A phenylalanine on one of the target's helices marks this site, with leucine, isoleucine and valine side chains nearby and several lysines around them. The target is a DUF4325 domain-containing protein from Methanosarcinaceae, and the binder is a nanobody. Every structure and outcome here is a computed prediction, and none comes from an experiment.

Target sequence: MIDTVKIRVADSVGSGFCVASGDGQRIHEAIVGAFHINKKVKLSFSEVTDLTAAFLNAAIGQLYGKFSENFIREYLSVEDLSKEDLILFKKVVDRAKGYFKNPEPYRLAVQDVIGENDE

Starting nanobody: QVQLVESGGGLVQAGGSLRLSCAVSGRTLSIFEVGWFRQAPGKEREFVAGINLIFDKTYVADSAKGRFTISRDNAKNSVYLQMDSLKPEDTALYYCAASNTVGSNIERLLRAKAYWGQGTQVTVSS

In silico complex, binder last:
Amino acid sequence: MIDTVKIRVADSVGSGFCVASGDGQRIHEAIVGAFHINKKVKLSFSEVTDLTAAFLNAAIGQLYGKFSENFIREYLSVEDLSKEDLILFKKVVDRAKGYFKNPEPYRLAVQDVIGENDE
Amino acid sequence: QVQLVESGGGLVQAGGSLRLSCAVSGRTLSIFEVGWFRQAPGKEREFVAGINLIFDKTYVADSAKGRFTISRDNAKNSVYLQMDSLKPEDTALYYCAASNTVGSNIERLLRAKAYWGQGTQVTVSS
Repeated sequence: MIDTVKIRVADSVGSGFCVASGDGQRIHEAIVGAFHINKKVKLSFSEVTDLTAAFLNAAIGQLYGKFSENFIREYLSVEDLSKEDLILFKKVVDRAKGYFKNPEPYRLAVQDVIGENDE
Repeated sequence: QVQLVESGGGLVQAGGSLRLSCAVSGRTLSIFEVGWFRQAPGKEREFVAGINLIFDKTYVADSAKGRFTISRDNAKNSVYLQMDSLKPEDTALYYCAASNTVGSNIERLLRAKAYWGQGTQVTVSS
């Protein structure tokens, strides 16, 4: 039986303002730490009021450079995202999968469409 | 404003195979979990299989493990249930269900909040 740790994103960031890549990097490191001790991670976005691609690329997108899709599929789950934030989350995941298969041209395209400063 | 249309049902001999399709239309970008349920006469609707469209994680009920596979095709906005090694007890009306959110238990979420199709009949003869 593999243990699951729940990470409340707003608690880890210290606010519902999940917009900066630096805060995303802290979430990333928590996820990686749990994966390295063979724990599954459930991310809760309860009380998150603002969520950006910059945060999610740092927190989640980078995982696809360190772990296989199969591993992430089995070890990572999310809950408490609004419909709009779920759409954003899925876009980030889909782009990260593509980026780590063909990094240079895909990375430039993702920056053009999603970007760190989306309109 | 999501519509689901199931297809691919029919009559098949025991041991045979069928592939069910669920075509999703309307606000398809807002669909994140899809599953198949079935209902035999006089029985409650039973979860068969589900898929989380964010991570492509699949779930298969114990009665179908090793025999049924769920998959998706984003380009066609469709989810498929491949049913192999069919048995007479698989005879049922099969429903597609889709959700615009995610939860800790896909079966429980779909039962509570899904958009549902009209169903497609699968009949497995001995």

At the start, the binder's CDR2 loop sets Ile54 and Phe55 against that phenylalanine, target Phe89, while binder Asp56 and Lys57 form salt bridges. Phe32 from CDR1, with Asn100 and Val102 from CDR3, covers the target's helical stretch from Lys83 to Lys90. Each edit is made on the best design so far, called the working design.

The first design changes binder Lys57 to Leu, in CDR2, and predicted affinity falls sharply. The lysine lies against target Arg73 and forms a salt bridge with Glu74, though it is also near the like charge of target Lys40. With leucine, the nanobody cannot be placed reliably. Losing the salt bridge may cost more than relieving the repulsion gains.

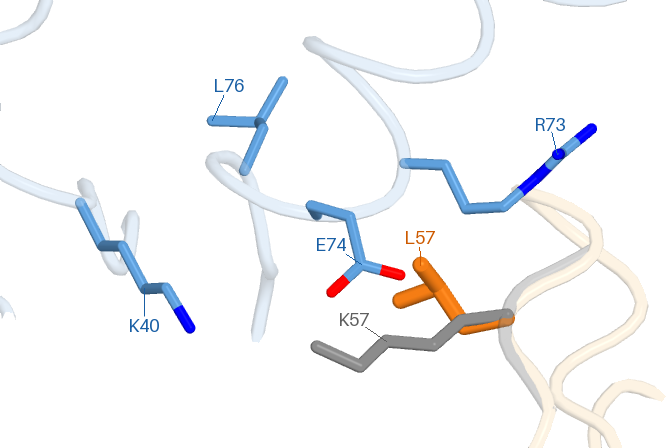
Binder Lys57 to Leu is laid onto the earlier pose, with the old side chain gray, the new one orange, and target Lys40, Arg73, Glu74 and Leu76 blue. Only one of the repeated predictions is pictured each time, with dashes for its possible hydrogen bonds; some don't hold up in repeat predictions, and the text doesn't count them.

Changing binder Phe55 to Tyr, also in CDR2, gives a design that ranks far lower. The phenylalanine nestles among target Ile72, Leu76, Ser77, Val78 and Phe89, with a backbone hydrogen bond to Arg73. The variant has no dependable pose to inspect, but its added hydroxyl probably lacks room or a partner in this largely nonpolar pocket.

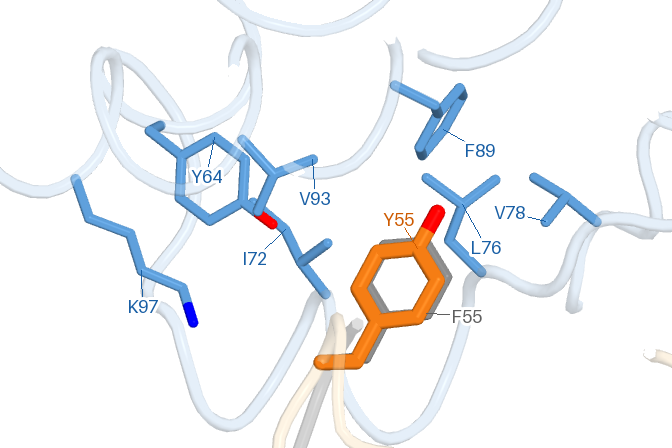
Binder Phe55 to Tyr is overlaid on the earlier pose among target Ile72, Leu76, Val78 and Phe89.

With binder Phe55 to Ile, the design comes out far behind in the prediction. No convincing arrangement replaces the ring's contacts in the pocket. Isoleucine is hydrophobic too, but short and branched, which suggests that the pocket asks for a particular shape as well as a greasy surface.

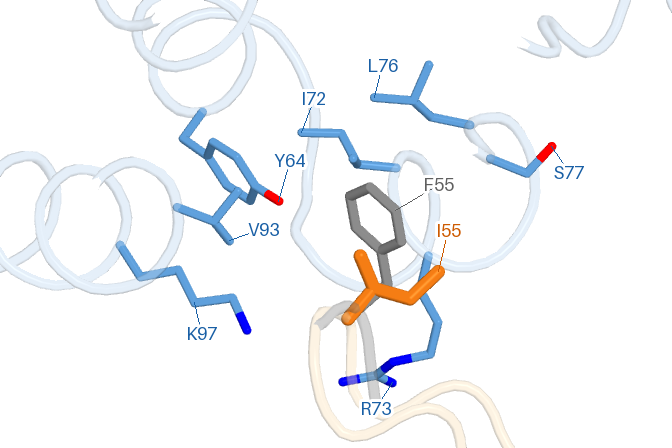
Binder Phe55 to Ile is placed on the earlier pose near target Ile72, Arg73, Leu76 and Ser77.

In CDR1, binder Phe32 to Glu underperforms badly in silico. The ring rests on target Leu86, Ile87 and Lys90, whereas the glutamate design has no trustworthy pose. A carboxylate could in principle pair with the lysine, but it is likely a poor cover for the leucine and isoleucine.

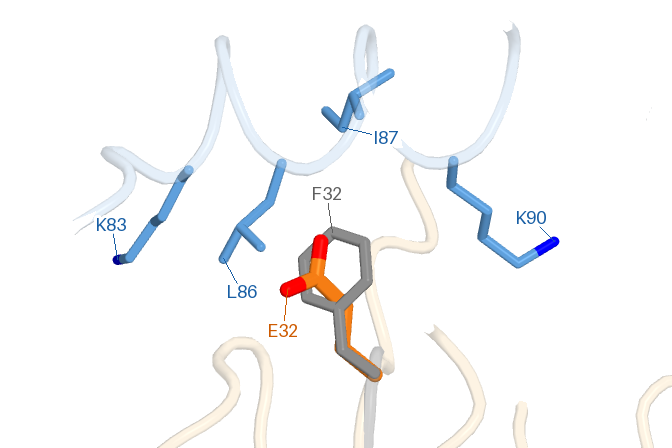
Binder Phe32 to Glu is laid onto the earlier pose beside target Lys83, Leu86, Ile87 and Lys90.

The next design takes binder Phe55 to Trp and ranks far lower. The modelled complex is too uncertain to say whether any packing between target Ile72 and Phe89 survives. Tryptophan remains aromatic, so its larger double ring is the likely difficulty.

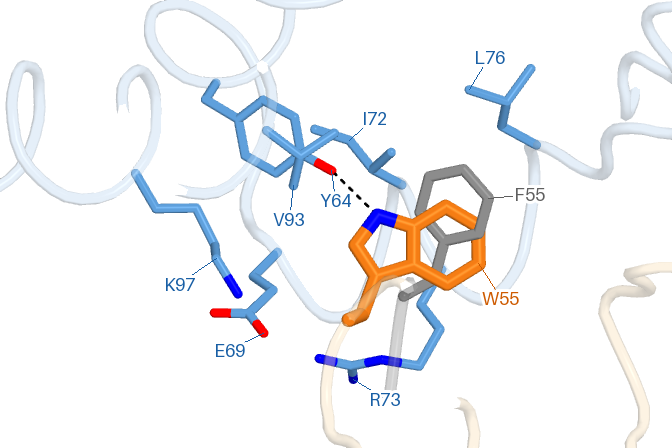
Binder Phe55 to Trp is shown with target Tyr64, Ile72, Arg73, Leu76 and Val93.

Binder Leu29 to Glu, in CDR1, comes out ahead in the prediction. Both side chains only graze target Ile87, so direct contacts do not explain the gain. A negative charge may suit the lysine-rich surface at longer range. Glu29 enters the working design.

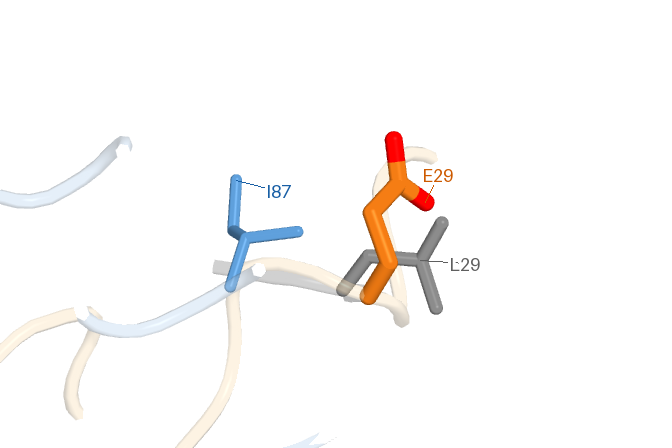
Binder Leu29 to Glu is shown beside target Ile87.

On this background, binder Phe32 to Arg makes predicted affinity fall steeply. The ring's packing on target Leu86, Ile87 and Lys90 gives way to an unsettled complex. Both charges have now fared poorly here, consistent with a need for nonpolar contact, and arginine may also be repelled by the target's lysines.

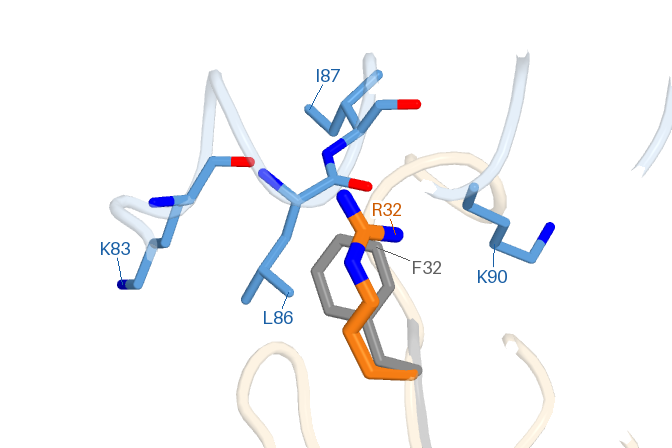
Binder Phe32 to Arg is overlaid on the earlier pose with target Lys83, Leu86, Ile87 and Lys90.

The design with binder Phe55 to Arg lands far behind in the prediction. It yields no reliable contacts to compare with the ring's hold on target Leu76, Val78 and their neighbours. Burying a charge is generally costly, and the substitutions at this position together suggest a pocket closely matched to phenylalanine.

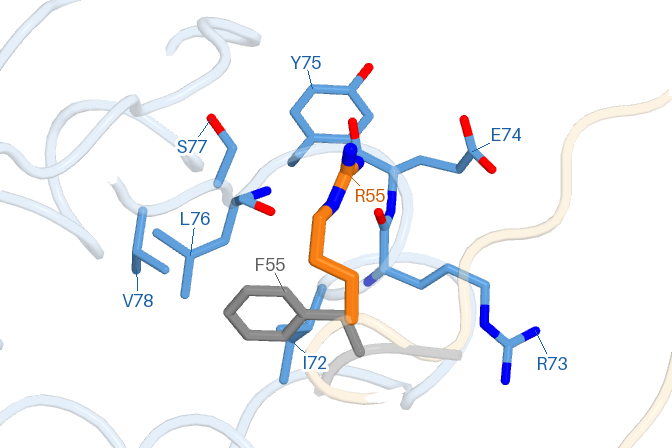
Binder Phe55 to Arg is placed on the earlier pose along target residues Ile72 to Val78.

In CDR3, binder Asn100 to Gln raises predicted affinity greatly. In the working design the asparagine only brushes target Lys83, while glutamine, one methylene longer, packs against it. Binder Ser30 also gains contact with target Ile87. The extra reach may help both CDR3 and CDR1 settle on this helix, and Gln100 is carried forward with Glu29.

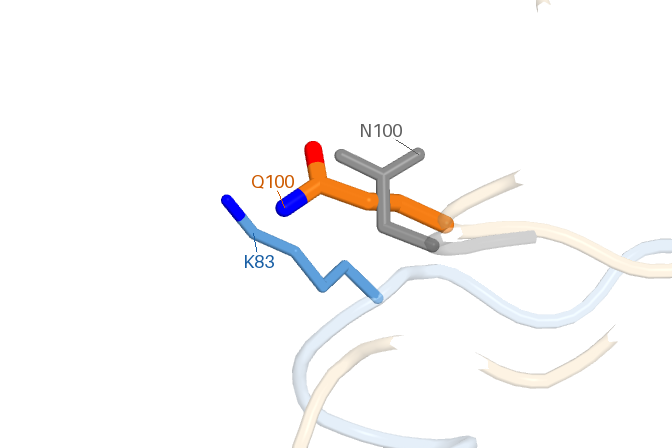
Binder Asn100 to Gln is shown next to target Lys83.

Binder Asp56 to Glu, in CDR2, leaves the ranking about level. Aspartate has a salt bridge to target Lys97 and a backbone hydrogen bond to Arg73, and glutamate trades these for a salt bridge to Arg73. The binder's framework Arg72 is also no longer near the like charge of target Lys97. Gains and losses appear to cancel, and the working design keeps Asp56.

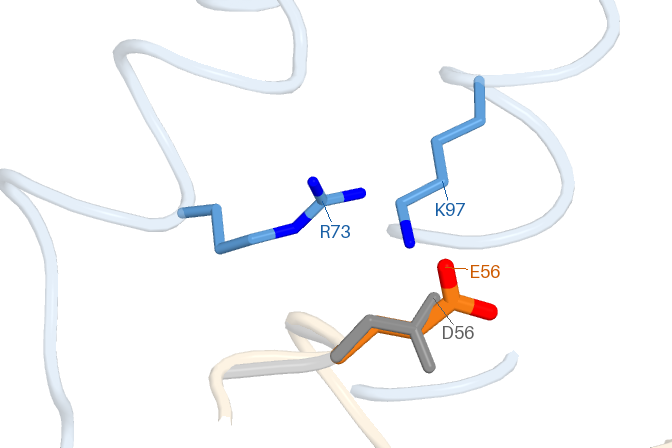
Binder Asp56 to Glu is shown with target Arg73 and Lys97.

Changing binder Ser30 to Gly, in CDR1, lowers predicted affinity. Serine now lies against target Lys83 and Ile87, which glycine scarcely reaches, and binder Val102 loses its contact with target Val78. Removing the side chain probably costs packing and may loosen the loop, so the edit is dropped.

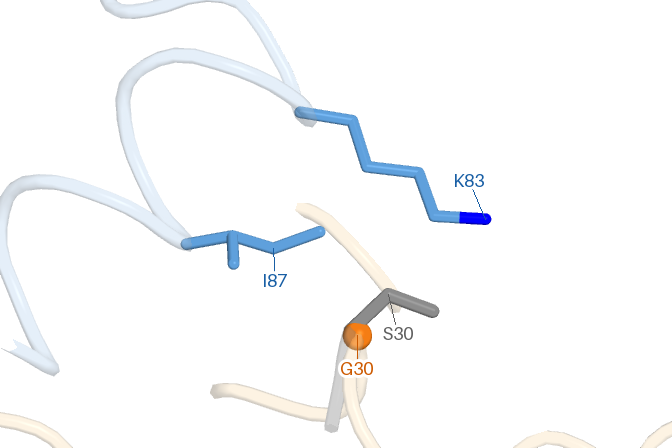
Binder Ser30 to Gly is shown beside target Lys83 and Ile87.

A design carrying binder Phe32 to Leu underperforms by a wide margin in silico. Leucine keeps target Leu86 and Lys90 but loses Ile87. Binder Ser30 also comes off target Lys83, binder Val102 comes off target Val78, and binder Asp56 approaches the like charge of target Glu69. In exchange, binder Leu53 meets target Lys90, binder Arg72 forms a salt bridge with target Asp94, and binder Lys57 moves clear of target Lys40. The smaller side chain seems to shift the whole interface, and the new contacts do not compensate.

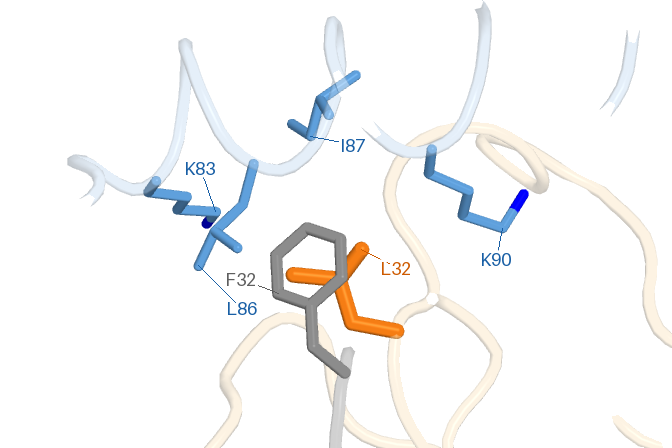
Binder Phe32 to Leu is shown against target Lys83, Leu86, Ile87 and Lys90.

With binder Phe32 to Ile, the design ranks lower. Again target Leu86 and Lys90 are held and Ile87 is lost, as is the contact of binder Ser30 with target Lys83. Binder Glu29 and Ile31 gain backbone hydrogen bonds to target Lys90, while binder Arg72 leaves that lysine and pairs with target Asp94. The hydrogen bonds may soften the loss relative to leucine, but neither aliphatic residue appears to span the patch as the ring does.

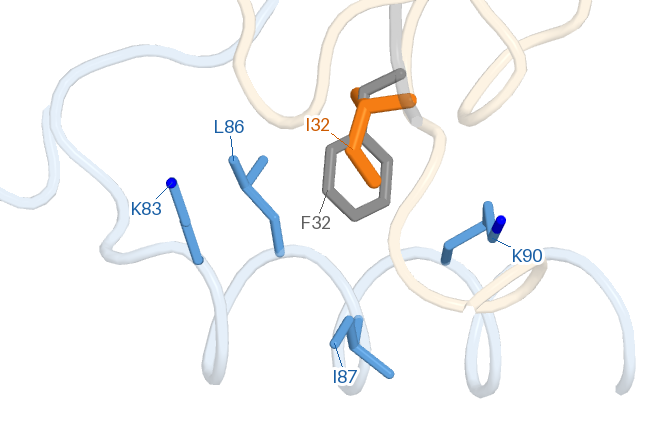
Binder Phe32 to Ile is shown with target Lys83, Leu86, Ile87 and Lys90.

Binder Lys57 to Arg comes out behind in the prediction. Both residues lie against target Arg73, and arginine even avoids the nearby charge of target Lys40, so the contacts leave the result unexplained. Keeping the positive charge seems less damaging than the earlier change to leucine, but Lys57 stays.

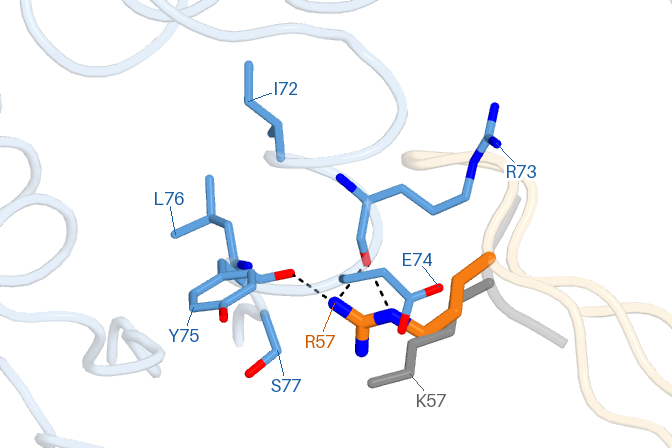
Binder Lys57 to Arg is shown along target residues Ile72 to Ser77.

After the CDR3 edit of binder Ser104 to Pro, predicted affinity falls. Serine makes glancing contact with target Lys42 and Glu79, whereas proline keeps no consistent contact. Proline removes a hydroxyl and restricts the backbone, and either change could disturb this edge of the interface. The working design retains serine.

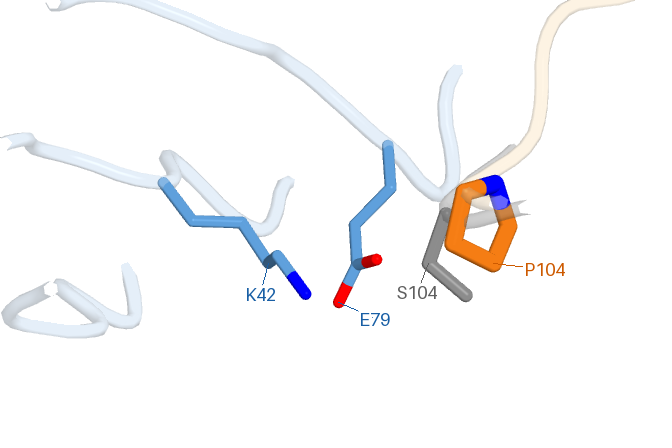
Binder Ser104 to Pro is shown near target Lys42 and Glu79.

Binder Ser30 to Phe outperforms the working design in silico. The ring meets the same target residues as serine, Lys83 and Ile87, while binder Phe32 now reaches target Lys83 too, and binder Arg72 is no longer close to target Lys97. With glycine below serine and phenylalanine above it, this position appears to reward more packing surface. Phe30 is kept.

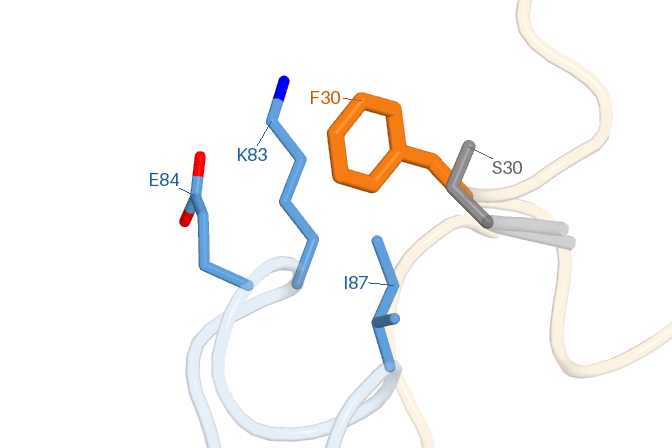
Binder Ser30 to Phe is shown with target Lys83, Glu84 and Ile87.

The best design overall combines Leu29 to Glu, Ser30 to Phe and Asn100 to Gln. It ranks far higher than the starting nanobody, and its interface is predicted with confidence.

Final nanobody: QVQLVESGGGLVQAGGSLRLSCAVSGRTEFIFEVGWFRQAPGKEREFVAGINLIFDKTYVADSAKGRFTISRDNAKNSVYLQMDSLKPEDTALYYCAASQTVGSNIERLLRAKAYWGQGTQVTVSS

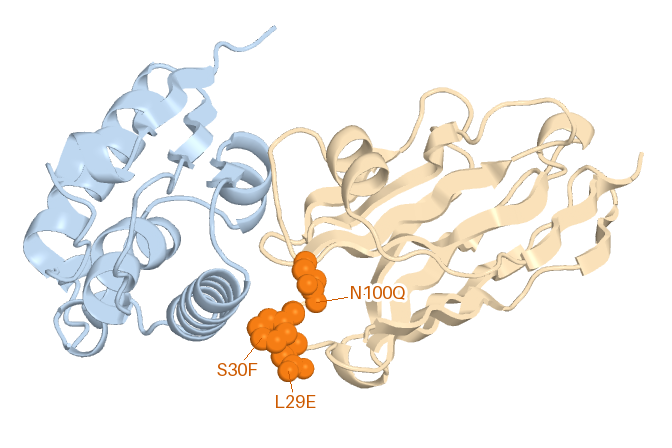
The whole final complex is shown with the target pale blue, the binder pale orange, and the side chains that differ from the start as orange spheres.

The predictions favor a binder anchored by phenylalanine at positions 55 and 32. Binder Phe55 fills the pocket formed by target Ile72, Leu76, Val78 and Phe89, while binder Phe32 spans target Lys83, Leu86, Ile87 and Lys90. A large nonpolar side chain at binder position 30 extends the packing on that helix. Binder Ile54 and Val102 add hydrophobic contact, though neither is tested by an edit.

Around this core, the predictions favor polar binder residues: lysine at 57 beside target Arg73 and Glu74, either acidic residue at 56, and serine at 104 near target Lys42. They also favor glutamate at 29 and glutamine at 100, although neither is a main contact in the final model, so their benefit may be indirect. The changes to avoid, as computed, are charged or aliphatic replacements for either anchor, tyrosine or tryptophan at 55, leucine or arginine at 57, glycine at 30 and proline at 104.